User: My target is the [ribosomal protein bS18]-alanine N-acetyltransferase from Gammaproteobacteria, and my binder is a nanobody. How does the starting design sit on it?

Target: MLTDPDFLPLRPMTEADLAAIMAIEARAFPFPWTARIFADCLKHHYSCWIYEENGVLTGYAAMMFVMDEMHLLNICIDPERQGKGLGSRLLSTLERIARAANATMCFLEVRQSNFSAIRLYLNTGFNEIGVRKGYYPALVGREDAIVMAKTLL

Starting design: EVQLVESGGGLVQPGGSLRLSCAASGFTVGDVFMAWYRQAPGKGRELVAGISSTDITYYADSVKGRFTISRDNAKNTLYLQMNSLRPEDTAVYYCAALVKEGDDSLPTWHWGQGTLVTVSS

Predicted starting complex, target first:
């Protein structure tokens, strides 16, 4: 039986993953999360997942649930492994996990300058619903976040 | 520093009304999920009402049609209008907010100290 091409096999994140996550995170974002932030996700029992290819950590995500809302806090595919629809497949898998947890809505924030992520979210059915001024740190001043949402059911 | 300060609790007769206020500092009320919880003696803390950053509201079944959650972004304040109060609404009411306190933090729940509502004749 072939693996479903719309989804990825994910496993729970553990503290043992943090070093490999940080190697990717530092390359992937202009203002990366710290190892402490990932450790705090585990401490607070957030929904945190790893995607591996051939034993090599390739992607990861952290999300939390509030009522029937899934809040996507971090999502990443190793920049050196992008271009295979992995981002879209990772997101679809997280949505499946969220539906199984009875979520009916997904929410996220994204840097207004992150055009590729915004395009991914639009193409997968998210809509812009607002702006949070100065939400993100930037090299000069601060950068606004675009708030996006998607109905799951 | 994130702070939430509730006010407006008190003694009220059955069928009466109260408006609770929660003054917030250290974050913008309109940017986060906020909620009212309550805890009656000997019971766990239960959700009463919530309001998302997009103004989607949530209510416990026991309070639907009687309670209204709202906020005033200019005053940075969350409200709970409680109408048609019943003795079973007696509890300490807590304001809660899901806040990211800084760039190197996660959104976590922050709580006020609570305000007592007593409904009795």
């Amino acid at each position: 039986m072939l693996t479903d091409p719309d989804f990825l096999p994910l496993r729970p994140m553990t503290e043992a993953d943090l070093a490999a996550i940080m190697a990717i995170e530092a390359r992937a974002f202009p203002f990366p999360w710290t190892a402490r932030i990932f450790a705090d996700c585990l401490k607070h029992h957030y929904s945190c997942w790893i995607y591996e290819e051939n034993g090599v950590l390739t992607g990861y995500a952290a999300m939390m649930f509030v009522m029937d809302e899934m809040h996507l806090l971090n999502i990443c595919i190793d920049p050196e492994r992008q271009g295979k629809g992995l981002g879209s497949r990772l997101l679809s898998t997280l949505e499946r996990i969220a539906r199984a947890a009875n979520a009916t809505m997904c929410f996220l924030e994204v840097r207004q300058s992150n055009f590729s992520a915004i395009r991914l979210y639009l193409n997968t059915g998210f809509n812009e619903i607002g702006v949070r001024k100065g939400y993100y740190p930037a090299l000069v001043g601060r950068e606004d976040a675009i708030v996006m949402a998607k109905t799951l059911l | 520093e994130v702070q939430l300060v509730e006010s407006g609790g008190g003694l009220v007769q059955p069928g009466g009304s109260l408006r609770l206020s929660c003054a917030a500092s250290g974050f913008t009320v309109g940017d986060v999920f906020m909620a009212w919880y309550r805890q009656a003696p000997g019971k766990g803390r239960e959700l009463v009402a919530g309001i998302s950053s997009t103004d989607i509201t949530y209510y416990a079944d026991s309070v639907k049609g009687r309670f209204t959650i709202s906020r005033d972004n200019a005053k940075n304040t969350l409200y709970l209008q409680m109408n048609s109060l019943r003795p079973e609404d007696t509890a300490v009411y807590y304001c809660a907010a899901l806040v990211k306190e800084g760039d190197d933090s996660l959104p976590t729940w922050h709580w006020g100290q609570g305000t007592l509502v007593t409904v009795s004749s």

Model: The nanobody's CDR3 loop covers much of the site. Its Leu106 lies among target Trp33, Ile37, Asp40, Cys41 and Tyr46, while its Asp103 pairs with target Arg142. Binder Phe33, Leu47, Tyr58, Leu98 and Trp109 gather around the target stretch from Met64 to Glu69, and binder Asp31 and Ser53 hydrogen-bond to target Arg132. Numbering is sequential along each chain, with no antibody scheme. The structures, and the effect of every mutation, come from computational predictions and are not measurements.

User: What does Y58M do?

Model: It comes out behind the start in the prediction. Binder Tyr58, in CDR2, rests against target Met67, Asp68 and Glu69 and hydrogen-bonds to Glu69. Methionine has neither ring nor hydroxyl, which may explain the loss, though the mutant cannot be placed reliably.

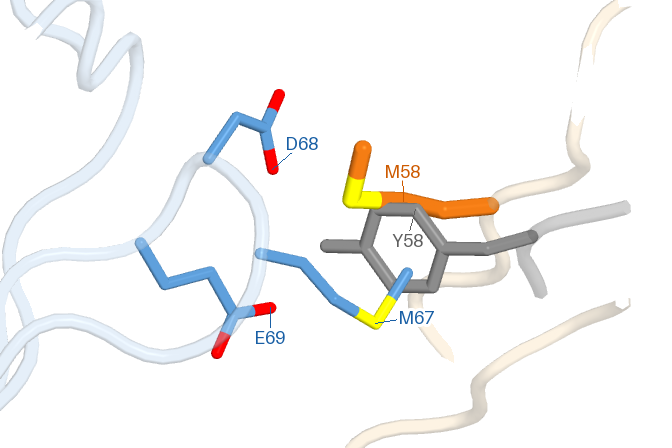
Y58M beside target Met67, Asp68 and Glu69, with the old side chain gray, the new one orange and target residues blue. Only one of the repeated predictions is pictured each time, with dashes for its possible hydrogen bonds; the description keeps to bonds found in a majority of the models.

User: And D104T?

Model: This also falls behind the start. Binder Asp104, in CDR3, has a backbone hydrogen bond with target Arg36. Threonine branches close to the backbone and might disturb the loop, but the modelled complex is too uncertain to tell.

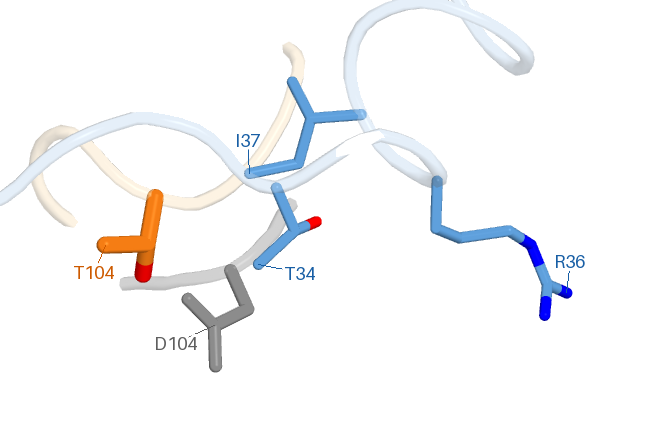
D104T near target Thr34, Arg36 and Ile37.

User: What about S52Q together with W109L?

Model: The pair comes out behind, so the start remains the working design. Binder Ser52 only grazes target Glu69, whereas binder Trp109 leans on target Val66. Glutamine could crowd the first site and leucine could leave the second less covered. With no dependable structure and both changed at once, the cause stays open.

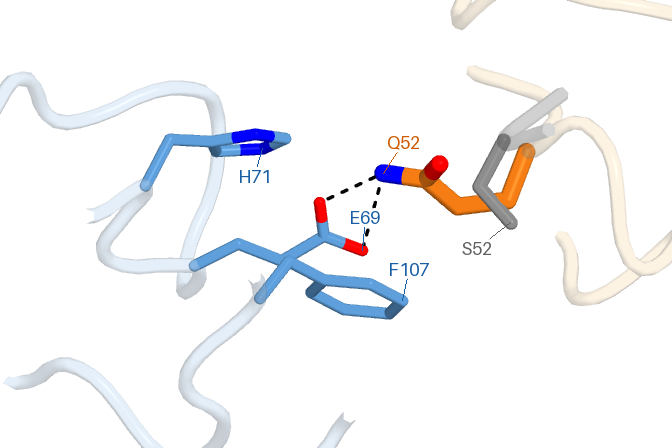
S52Q with target Glu69, His71 and Phe107.

User: How does D104N fare?

Model: It comes out ahead in the prediction and becomes the working design. Binder Asp104's backbone hydrogen bond with target Arg36 gives way to contact between Asn104 and target Ile37. Asparagine keeps aspartate's shape without the charge, which may make it easier to settle beside that nonpolar side chain.

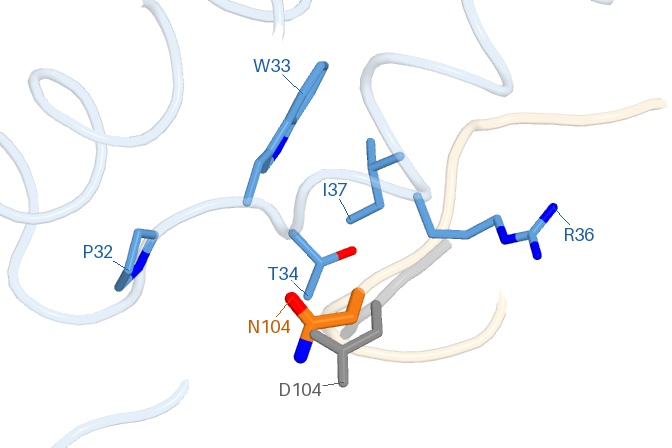
D104N among target Pro32, Trp33, Thr34, Arg36 and Ile37.

User: What happens with T54Y?

Model: It finishes about level with the working design and is not kept. Binder Thr54, in CDR2, touches target Phe107. The larger tyrosine also reaches target Ile129 and Val147 and hydrogen-bonds to target Arg132, as binder Ser53 now does again. The added contacts bring no clear predicted gain, and the structure does not show why.

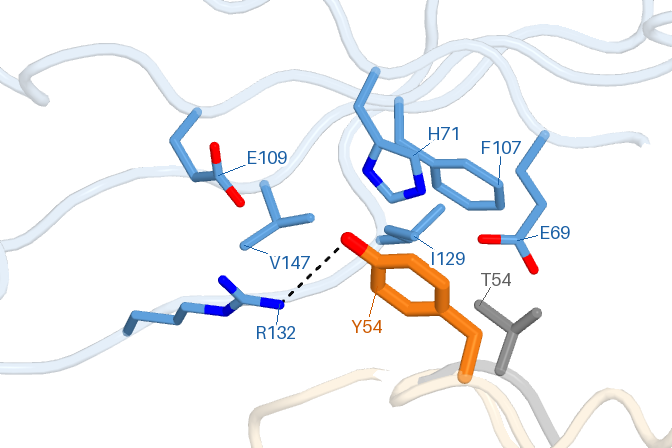
T54Y with target residues including Phe107, Ile129, Arg132 and Val147.

User: And Y58V?

Model: That design lands far behind. In the working design, binder Tyr58 lies against target Met67 and Asp68 and hydrogen-bonds to Asp68 and Glu69. The valine version has no trustworthy placement. Like methionine, valine lacks both the aromatic surface and a donor for those acidic residues, so either feature or both may matter.

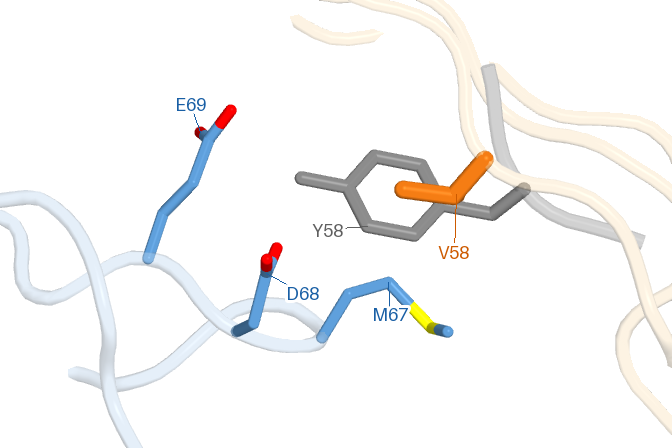
Y58V next to target Met67, Asp68 and Glu69.

User: What does T108L give?

Model: It moves ahead, and the working design now carries D104N and T108L. Binder Thr108, in CDR3, only skims target Tyr46, while Leu108 settles against target His44. A longer, nonpolar side chain plausibly reaches a ring surface that threonine leaves uncovered.

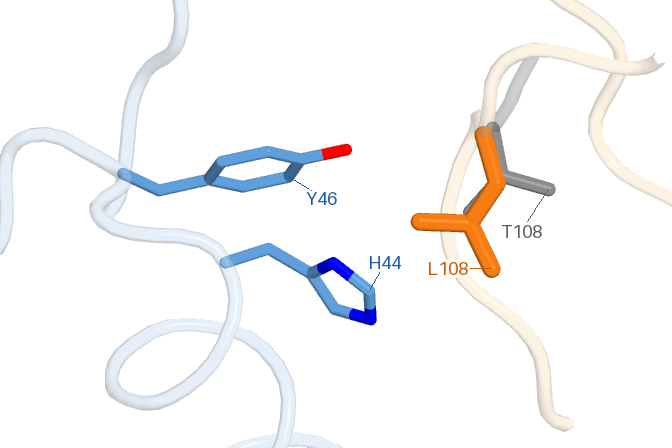
T108L alongside target His44 and Tyr46.

User: How about D31W with L108D?

Model: Together they drop far behind. Binder Asp31, in CDR1, has a backbone hydrogen bond with target Arg132, whereas Trp31 merely brushes target Gly130 and Val131. Binder Asp108, short and charged, gives up leucine's contact with target His44 and finds no lasting partner. Either loss could be responsible.

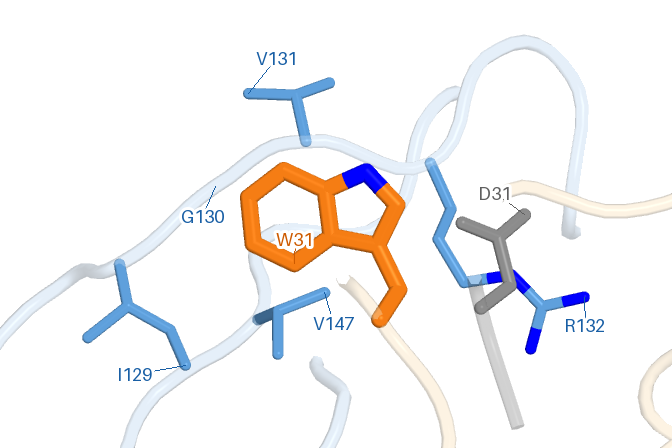
D31W near target Ile129, Gly130, Val131, Arg132 and Val147.

User: And F33Y with L108F?

Model: The prediction puts this pair far behind too. Binder Tyr33, in CDR1, meets target Val66, Met67 and Glu69 just as phenylalanine does, and binder Phe108 still meets target His44. The contacts do not explain the drop, and this design cannot separate the added hydroxyl from the bulkier residue at 108.

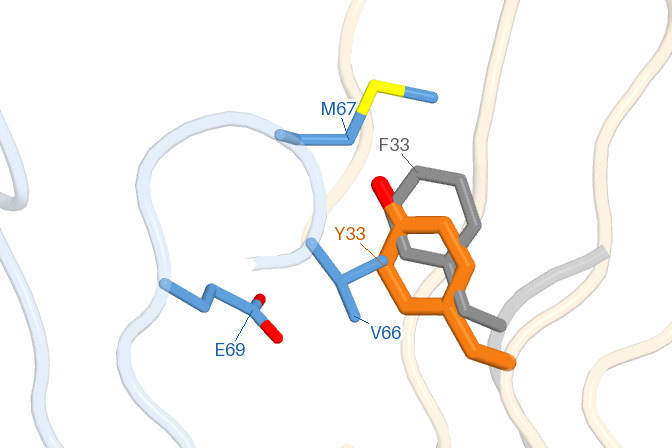
F33Y facing target Val66, Met67 and Glu69.

User: What about K100I?

Model: It trails the working design. At this CDR3 position, lysine and isoleucine both make only glancing contact with target Tyr135, so the contacts offer no explanation. Replacing a flexible, charged side chain with a branched, nonpolar one might affect the loop itself.

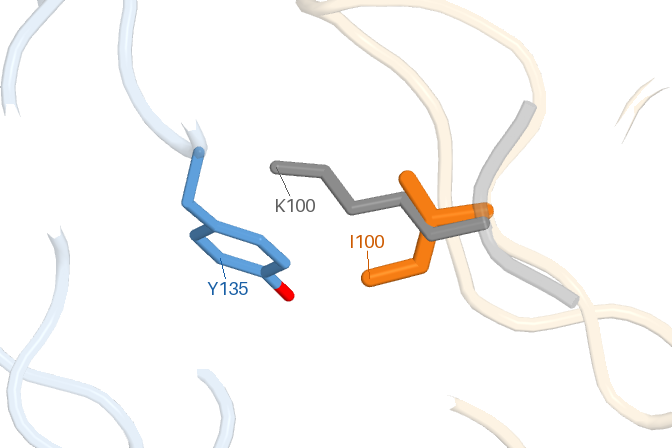
K100I beside target Tyr135.

User: How do S53G and L108I do together?

Model: They come out far behind. Glycine removes binder Ser53's faint contact with target Arg132, while binder Ile108 stays against target His44. Elsewhere, binder Thr54 gains target Ile129 and binder Ile56 gains target Phe107, but binder Tyr58 loses its hydrogen bond to target Asp68 and binder Pro107 leaves target Leu73. This suggests a wider shift, which either a more flexible CDR2 or different branching at 108 could cause.

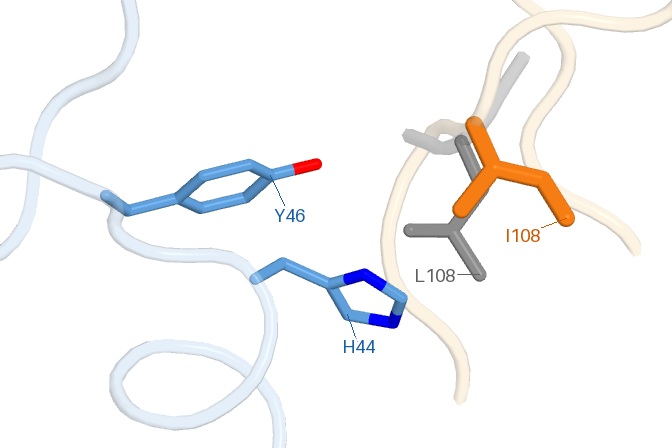
L108I with target His44 and Tyr46.

User: And F33H with T54V?

Model: This design ends up behind. Binder His33 hydrogen-bonds to target Glu69 but gives up phenylalanine's nonpolar contact with target Val66 and Met67. Binder residue 54 trades target Phe107 for Ile129, and binder Ile56 takes up Phe107. Binder Tyr58 also loses its bond to target Asp68, and binder Leu106 parts from target Ile37. The gains apparently do not cover the losses, though neither mutation can be singled out.

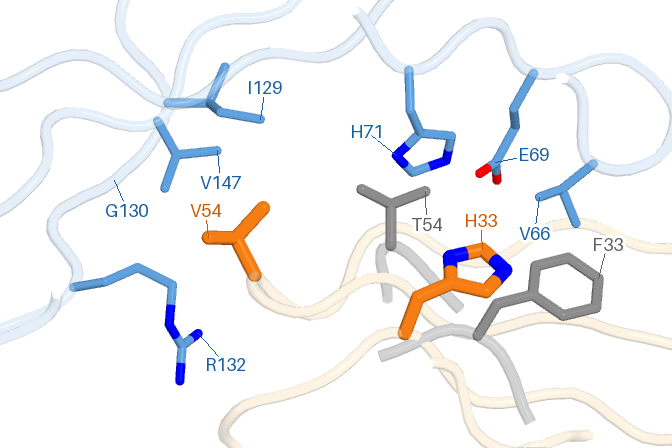
F33H and T54V with target residues including Val66, Glu69, Ile129 and Arg132.

User: What happens with N104D and L106P?

Model: The pair comes out far ahead in the prediction and joins T108L in the working design. Binder Asn104 touches target Ile37, whereas the restored Asp104 hydrogen-bonds to target Thr34 and forms a salt bridge with target Arg36. Binder Pro106 keeps leucine's contacts with Ile37, Asp40 and Cys41 on the target helix but drops target Trp33 and Tyr46, and binder Pro107 lets go of target Met64.

Adjacent prolines may stiffen CDR3 in a shape that aims aspartate at the arginine. That would fit asparagine being preferred when 106 is leucine, but this design does not isolate either mutation.

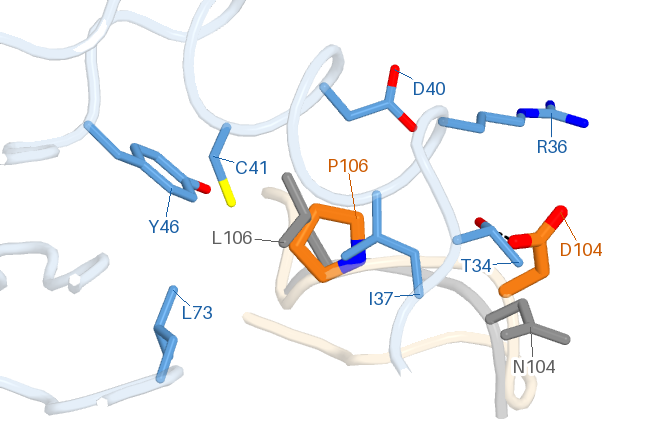
L106P and N104D with target residues including Thr34, Arg36, Ile37, Asp40 and Cys41.

User: What about L98M with W109S?

Model: They fall far behind the new working design. Binder Leu98 spans target Met64 and Val66, and binder Trp109 also covers Val66. Met98 reaches only Met64, and the small, polar Ser109 has no consistent contact. Although binder Pro107 regains target Met64, uncovering the hydrophobic Val66 is a plausible cost, and both mutations could contribute.

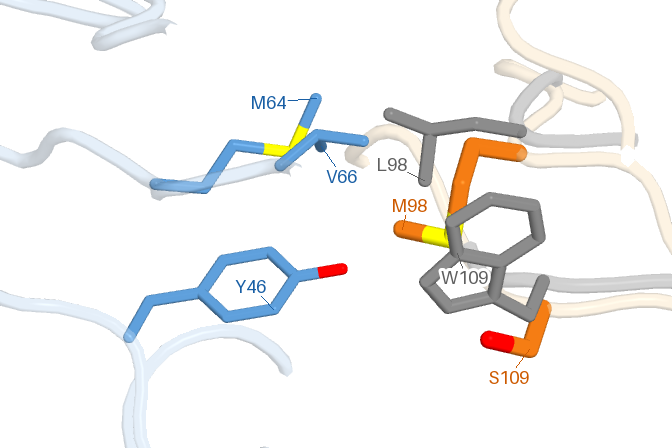
L98M and W109S near target Tyr46, Met64 and Val66.

User: And D103S?

Model: It finishes far behind. Binder Asp103 sits against target Pro137 and forms a salt bridge with target Arg142, while Ser103 only grazes target Trp33, Ile37 and Pro137. Binder Asp31 also loses target Arg132, and binder Pro106 loses target Cys41. The charge pair probably anchors CDR3 in a way neutral serine cannot.

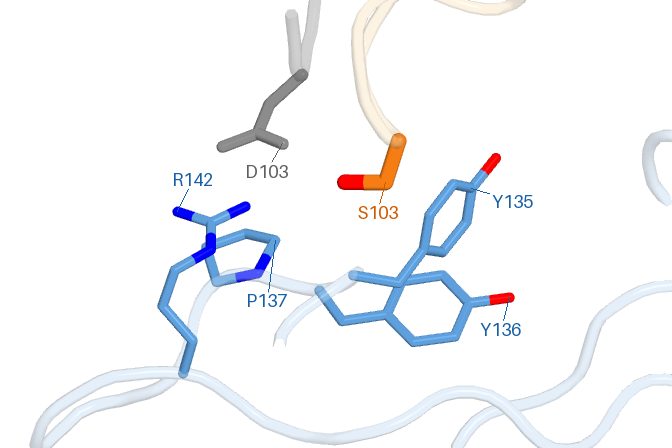
D103S with target Tyr135, Tyr136, Pro137 and Arg142.

User: How does P106I fare?

Model: The prediction places it behind, so proline stays. Binder Ile106 keeps target Asp40 and Cys41, loses Ile37, and adds His44 and Tyr46. Since isoleucine still finds plenty to touch, proline's advantage may lie in restricting the backbone.

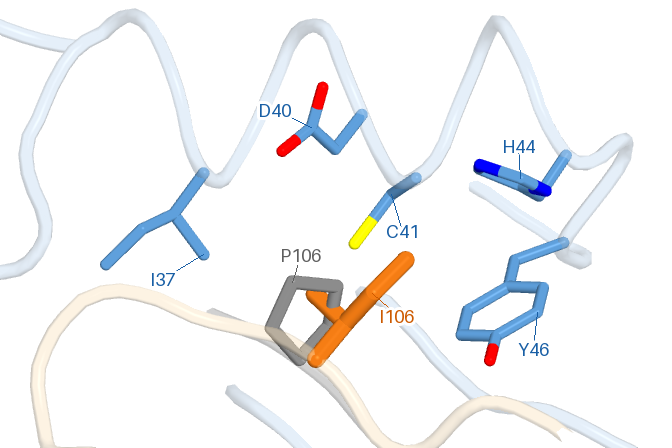
P106I among target Ile37, Asp40, Cys41, His44 and Tyr46.

User: What does F33Y do by itself?

Model: It comes out far behind. Binder Tyr33 keeps phenylalanine's contacts with target Val66 and Met67 but loses target Glu69. The only chemical difference is a hydroxyl, which may be hard to fit or bury here. F33Y could therefore account for the drop seen alongside L108F, although that design has a different CDR3.

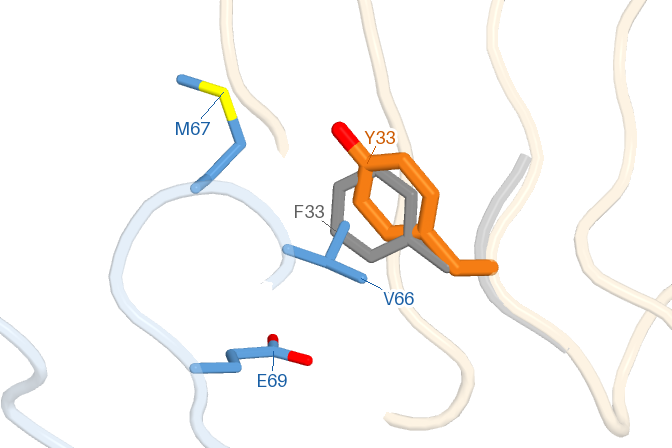
F33Y alongside target Val66, Met67 and Glu69.

User: Which design is best overall?

Model: It is the start with L106P and T108L, with position 104 back at aspartate. It comes out far ahead of the start, and its interface is predicted with confidence, though whether it really binds is unknown.

Final design: EVQLVESGGGLVQPGGSLRLSCAASGFTVGDVFMAWYRQAPGKGRELVAGISSTDITYYADSVKGRFTISRDNAKNTLYLQMNSLRPEDTAVYYCAALVKEGDDSPPLWHWGQGTLVTVSS

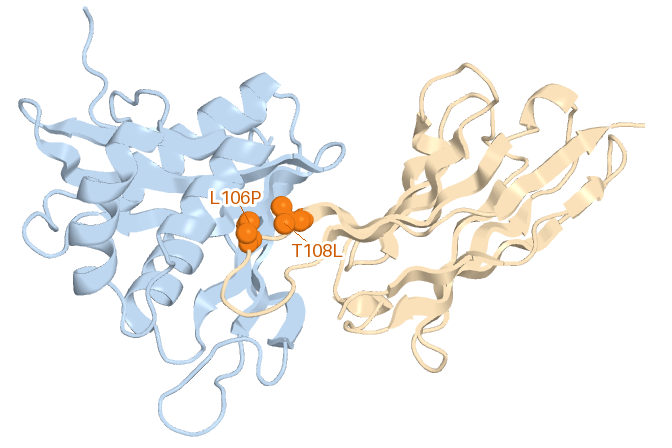
The whole final complex, with the target pale blue, the binder pale orange and side chains that differ from the start as orange spheres.

User: So what does this target want from a binder?

Model: The predictions favor a CDR3 with acidic side chains at 103 and 104, facing target Arg142 and Arg36. Aspartate at 104 is favored together with proline at 106, which lies on the target helix; with leucine at 106, asparagine does better. Binder Pro107 has a backbone hydrogen bond with target Tyr46, and leucine at 108 supplies nonpolar contact with target His44.

Around target Met64, Val66 and Met67, the predictions favor hydrophobic cover from binder Phe33, Leu98 and Trp109, with binder Tyr58 adding a ring and hydrogen bonds to target Asp68 and Glu69.

In the binder, they disfavor tyrosine at 33, methionine or valine at 58, isoleucine at 100 or 106, serine at 103 and threonine at 104. Shrinking Trp109 or replacing Leu108 also looks costly, though that evidence comes only from paired mutations. Added bulk at 54 makes more contact without a clear predicted benefit.